How does a binder grip a mostly helical surface where aromatic rings and very small side chains lie among acidic and polar groups? It has to cover the nonpolar parts without leaving the polar ones short of hydrogen bond partners. Here that surface belongs to a winged helix-turn-helix domain from Prevotella, and the binder is a nanobody. All structures and outcomes come from computer prediction, with nothing measured in a lab.

Target sequence: MVEKKNVTKTTTKRTATKKACVKKAPVKVDLSSENVGFKAGDVYNALVAENRGLAVSEIAKTANISIEEAYLGIGWLLKEGKINSEDEKLVLA

Starting nanobody: QVQLVESGGGLVQAGDSLRLACAASGIAFSVYVMGWFRQAPGKEREYIARIDTGDGRTYYADSVKGRYTISRDNAKNTAYLQMNSLKPEDTANYYCAAAFPAIDSSSERFYQYWGQGTQVTVSS

Residues are numbered sequentially along each chain, not by an antibody scheme. Replacements are always in the nanobody, and each variant is compared with the parent sequence, the best design up to that point.

## Ala28Ser/Phe100Tyr

Ala28 in CDR1 rests against target Tyr44, while Phe100 in CDR3 covers target Ala40, Gly41, Tyr44, Leu77 and Lys82. What happens when Ala28Ser/Phe100Tyr adds a hydroxyl to each?

Predicted affinity is lower, and the parent sequence stays. The variant cannot be placed reliably on the target. Burying an unpaired hydroxyl may be costly, but either replacement could be responsible.

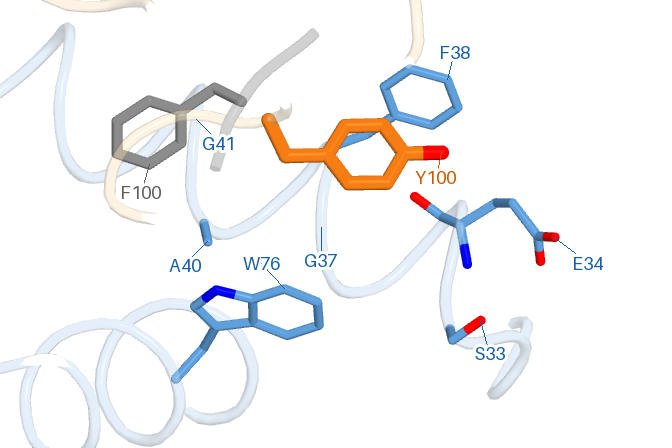
Phe100Tyr is shown near target Gly37, Ala40 and Gly41, with the old side chain gray, the new one orange and target residues blue. Dashes in these pictures mark polar contacts in a single prediction; only those that persist from model to model count as bonds in the text.

## Ile27Ser/Phe100Gln

Ile27 in CDR1 only grazes target Asn45, and Phe100 lies on the patch around target Gly41. How does the more polar pair Ile27Ser/Phe100Gln fare?

It is predicted to weaken binding and is dropped. No dependable binding mode emerges. Lost nonpolar surface is a plausible cause, at either position or both.

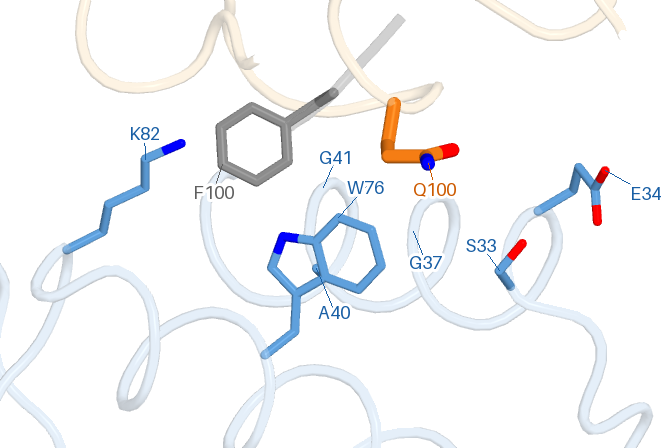
Phe100Gln is shown with target residues including Ala40, Gly41 and Lys82.

## Arg109Ala

Arg109 in CDR3 brushes target Glu34 and Phe38. What does trimming it with Arg109Ala do?

Predicted affinity is essentially unchanged, so arginine stays. Alanine sits against target Glu34, suggesting that the long, charged side chain adds little in this parent sequence.

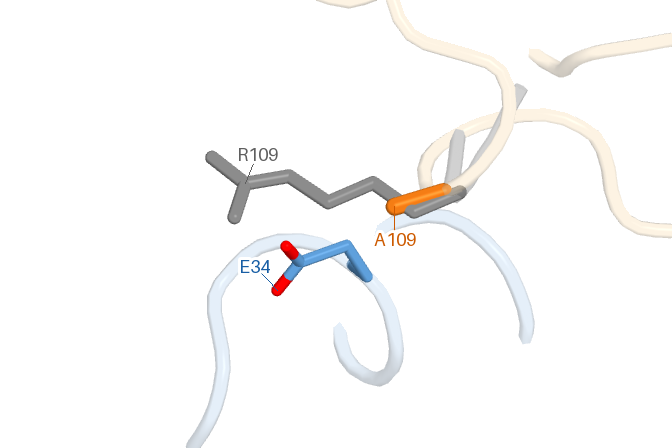
Arg109Ala is shown beside target Glu34.

## Ile27Asp

What follows when Ile27Asp alone puts a negative charge where isoleucine lightly meets target Asn45?

Predicted affinity falls, and the replacement is discarded. The new contacts are uncertain, but a carboxylate is costly to strip of water and may suit this edge less than a hydrocarbon does.

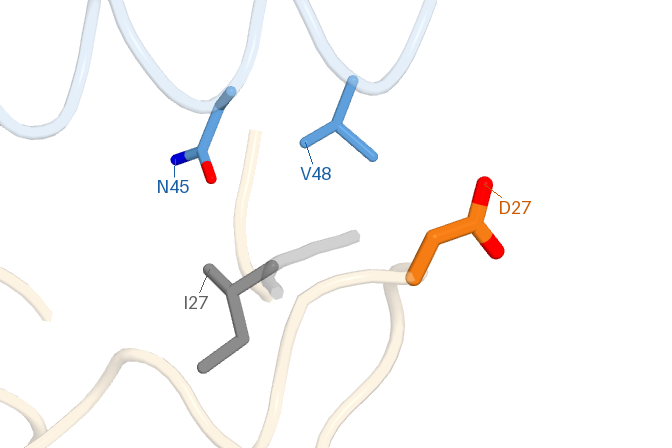
Ile27Asp is overlaid on the earlier design's pose, near target Asn45 and Val48.

## Phe100Tyr/Phe110Tyr

Phe100 contacts the patch around target Gly41, and Phe110, also in CDR3, leans on target Ser33 and Glu34. What is the effect of Phe100Tyr/Phe110Tyr?

The pair is predicted to weaken binding and is not kept. Its position on the target is unresolved. Both variants containing Tyr100 lose ground, which hints that its hydroxyl fits poorly, though neither tests it alone.

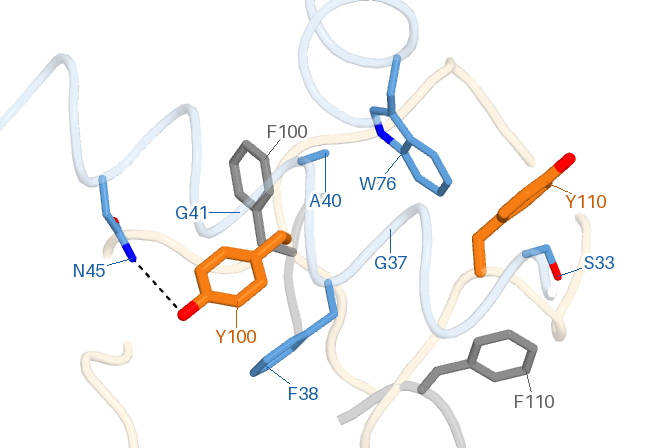
Phe100Tyr/Phe110Tyr is shown with target residues including Ser33, Phe38 and Gly41.

## Tyr32Lys/Tyr111Phe

Tyr32 in CDR1 hydrogen bonds to target Asn45, and Tyr111 in CDR3 skims target Phe38. Where does Tyr32Lys/Tyr111Phe lead?

Predicted affinity is lower, so both tyrosines remain. The modelled complex is too uncertain to interpret. Flexible lysine may fail to reproduce the hydrogen bond, although Tyr111Phe could also contribute.

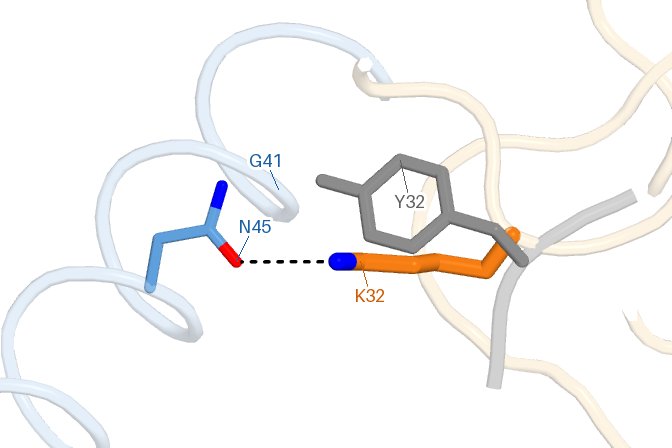
Tyr32Lys is shown near target Gly41 and Asn45.

## Thr53Ala/Pro101Asp

Thr53 in CDR2 has no consistent target contact, and Pro101 in CDR3 just reaches target Trp76. How does Thr53Ala/Pro101Asp compare?

It is predicted to strengthen binding and becomes the parent sequence. Asp101 now lies against target Trp76, while Ala53 stays out of the interface. Removing proline may let the loop settle closer, but the two effects cannot be separated.

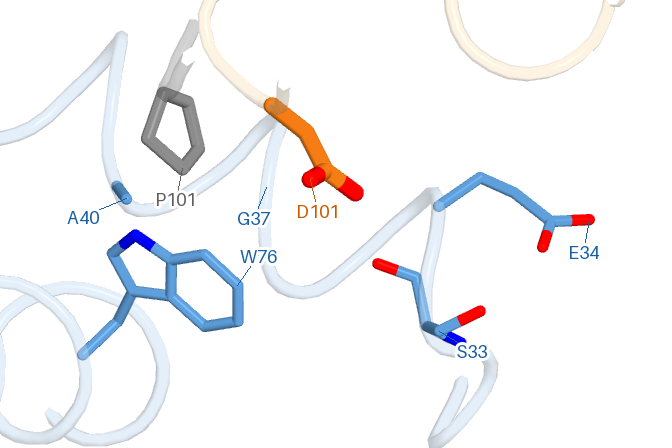
Pro101Asp is shown with target residues including Gly37, Ala40 and Trp76.

## Val31Met

Val31 in CDR1 touches target Tyr44. What comes of lengthening it with Val31Met?

Predicted affinity is higher, and Met31 is carried forward. It contacts both Tyr44 and Lys82 of the target. Elsewhere, binder Asp101 gains a salt bridge to target Lys82, and binder Arg109 settles against target Glu34. The flexible methionine probably reaches surface that valine cannot.

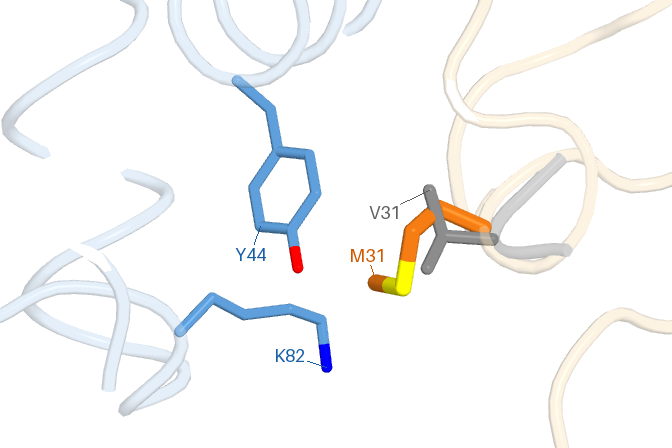
Val31Met is shown beside target Tyr44 and Lys82.

## Phe100His/Arg109Lys

Phe100 now covers target Ala40, Gly41, Tyr44 and Leu77, and Arg109 forms a salt bridge with target Glu34. What does Phe100His/Arg109Lys do?

Predicted affinity is about level, and the parent sequence stands. The nanobody shifts: His100 touches target Gly41 and Tyr44 and hydrogen bonds to target Asn45, while Lys109 touches target Glu34 and hydrogen bonds to target Ser33. Binder Ala102 and Ile103 gain contacts as binder Ala28 and Met31 lose some, so the changes may cancel.

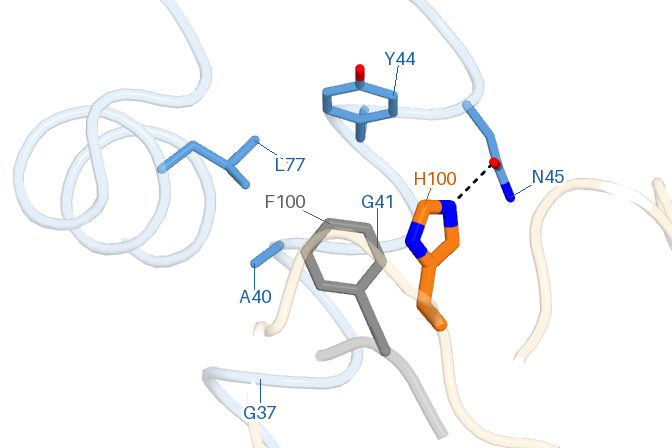
Phe100His is shown with target residues including Gly41, Tyr44 and Asn45.

## Gln112Trp

Gln112 in CDR3 lies against target Phe38 and hydrogen bonds to target Asp42. How does the interface respond to Gln112Trp?

Predicted affinity is far lower, and glutamine stays. No credible placement is found. The indole is probably too bulky here and unable to mimic the amide's hydrogen bond.

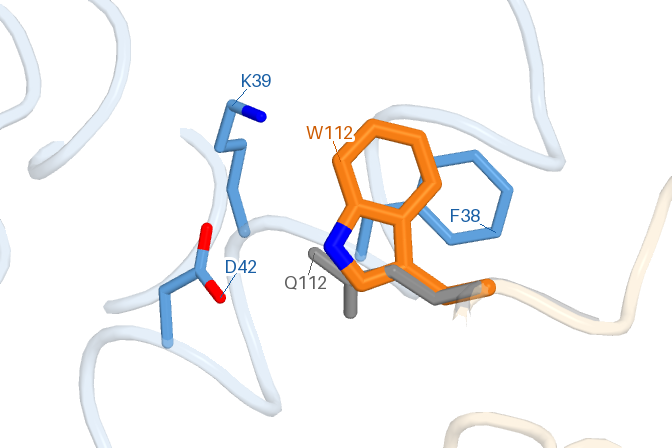
Gln112Trp is overlaid on the earlier design's pose, near target Phe38, Lys39 and Asp42.

## Tyr32Leu

Tyr32 both touches target Asn45 and hydrogen bonds to it. What if Tyr32Leu makes this side chain aliphatic?

The replacement is predicted to weaken binding greatly and is rejected. Its contacts cannot be read reliably. With the earlier lysine variant, this suggests a need for tyrosine's ring, its hydroxyl or both.

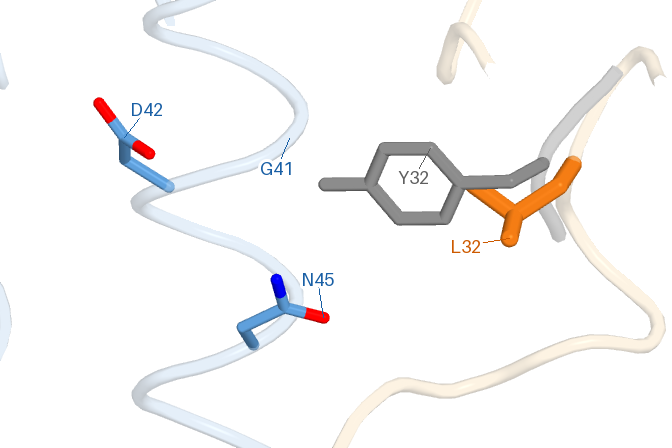
Tyr32Leu is shown near target Gly41, Asp42 and Asn45.

## Phe100Trp/Arg109Lys

With Phe100 on target Ala40, Gly41, Tyr44 and Leu77, and Arg109 paired with target Glu34, what does Phe100Trp/Arg109Lys bring?

Predicted affinity rises, and both replacements enter the parent sequence. Trp100 keeps those contacts and adds a hydrogen bond to target Glu80. Lys109 touches target Glu34 without a salt bridge, and binder Asp101 loses its bridge to target Lys82. Since Lys109 with His100 gives no gain, the likely difference is the indole, a broad ring with its own hydrogen bond donor.

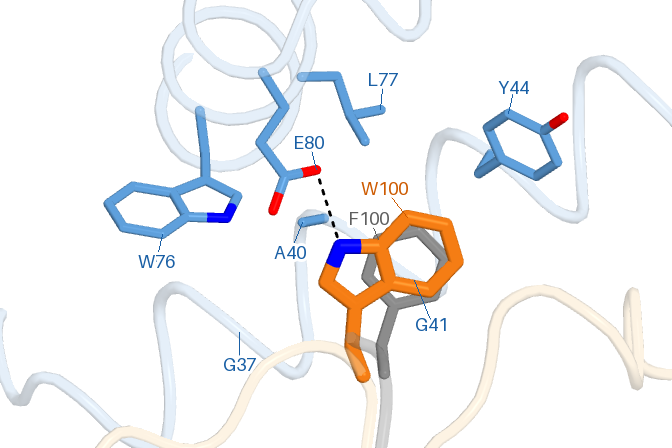
Phe100Trp is shown with target residues including Tyr44, Leu77 and Glu80.

## Ile27Trp/Tyr111Arg

Ile27 now sits against target Asn45, while Tyr111 has only glancing contact with target Phe38. How does Ile27Trp/Tyr111Arg perform?

Predicted affinity drops sharply, and neither is retained. The binding geometry is unclear. Trp27 might crowd the edge of the site, or Arg111 might unsettle CDR3.

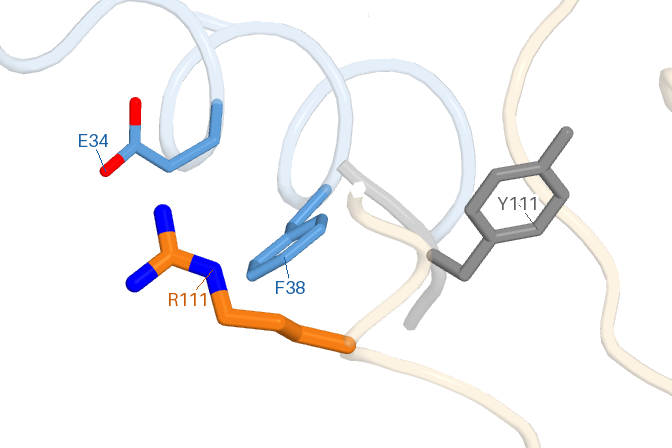
Tyr111Arg is overlaid on the earlier design's pose, near target Glu34 and Phe38.

## Trp100His/Phe110Ser

Trp100 covers the patch around target Gly41 and bonds to target Glu80, while Phe110 rests on target Ser33 and Glu34. What results from Trp100His/Phe110Ser?

It is predicted to weaken binding severely and is set aside. No trustworthy complex emerges. Shrinking both rings probably removes too much contact, though each one's share is unknown.

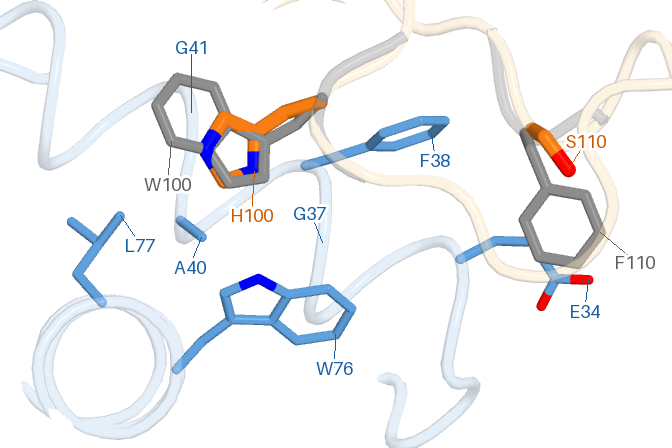
Trp100His/Phe110Ser is shown with target residues including Glu34, Gly41 and Leu77.

## Gly54Asp

Gly54 in CDR2 makes no lasting contact with the target. Does Gly54Asp matter?

Predicted affinity is much the same, so glycine remains. Asp54 also stays clear of the target, which probably explains the tolerance. Binder Asp101 regains its salt bridge to target Lys82 without evident benefit.

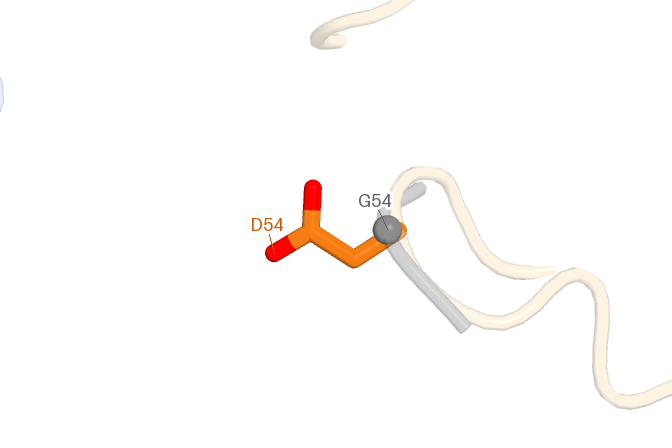
Gly54Asp is shown with no target residue close enough to draw.

## Ala102Ile

Ala102 in CDR3 likewise lacks a regular target partner. Does Ala102Ile matter?

It is predicted to strengthen binding and is adopted. Ile102 has no consistent target contact either, so the contacts do not explain the gain.

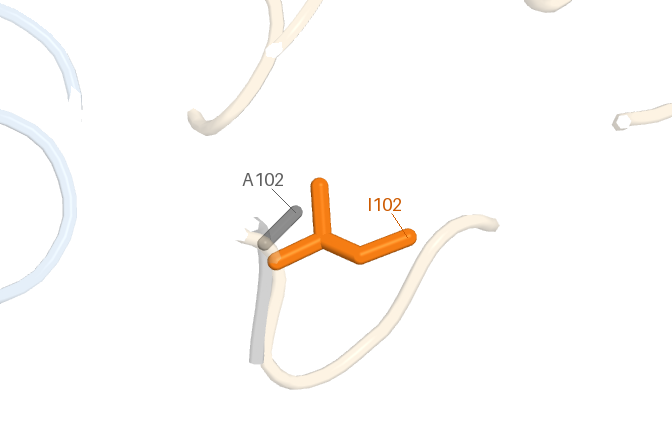
Ala102Ile is shown with no target residue within drawing range.

## What do the predictions favor?

The best design carries Val31Met/Thr53Ala/Phe100Trp/Pro101Asp/Ala102Ile/Arg109Lys. Its predicted affinity is far higher than the starting nanobody's, and its interface is modelled with confidence.

Final sequence: QVQLVESGGGLVQAGDSLRLACAASGIAFSMYVMGWFRQAPGKEREYIARIDAGDGRTYYADSVKGRYTISRDNAKNTAYLQMNSLKPEDTANYYCAAAWDIIDSSSEKFYQYWGQGTQVTVSS

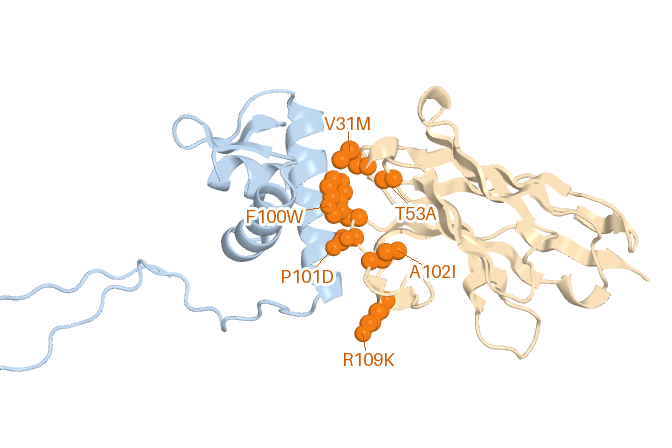
The final complex is shown with the target pale blue, the binder pale orange and side chains that differ from the start as orange spheres.

The predictions favor a broad aromatic side chain at binder position 100, where tryptophan covers target Gly37, Ala40, Gly41, Tyr44 and Leu77 and hydrogen bonds to target Glu80. Around it they favor nonpolar contacts: Met31 on target Tyr44 and Lys82, Ala28 on target Tyr44, Ile27 on target Asn45, and Phe110 on target Ser33 and Glu34. Hydrogen bonds complete the interface, from Tyr32 to target Asn45 and from Gln112 and Tyr113 to target Asp42.

Salt bridges appear less important: binder position 109 tolerates change, and binder Asp101 ends up near the like charge of target Glu80. The clearest replacements to avoid are leucine at 32, tryptophan at 112 and aspartate at 27. Tyrosine or glutamine at 100, and replacements of Phe110 or Tyr111, also look unfavorable, though that evidence comes only from paired changes.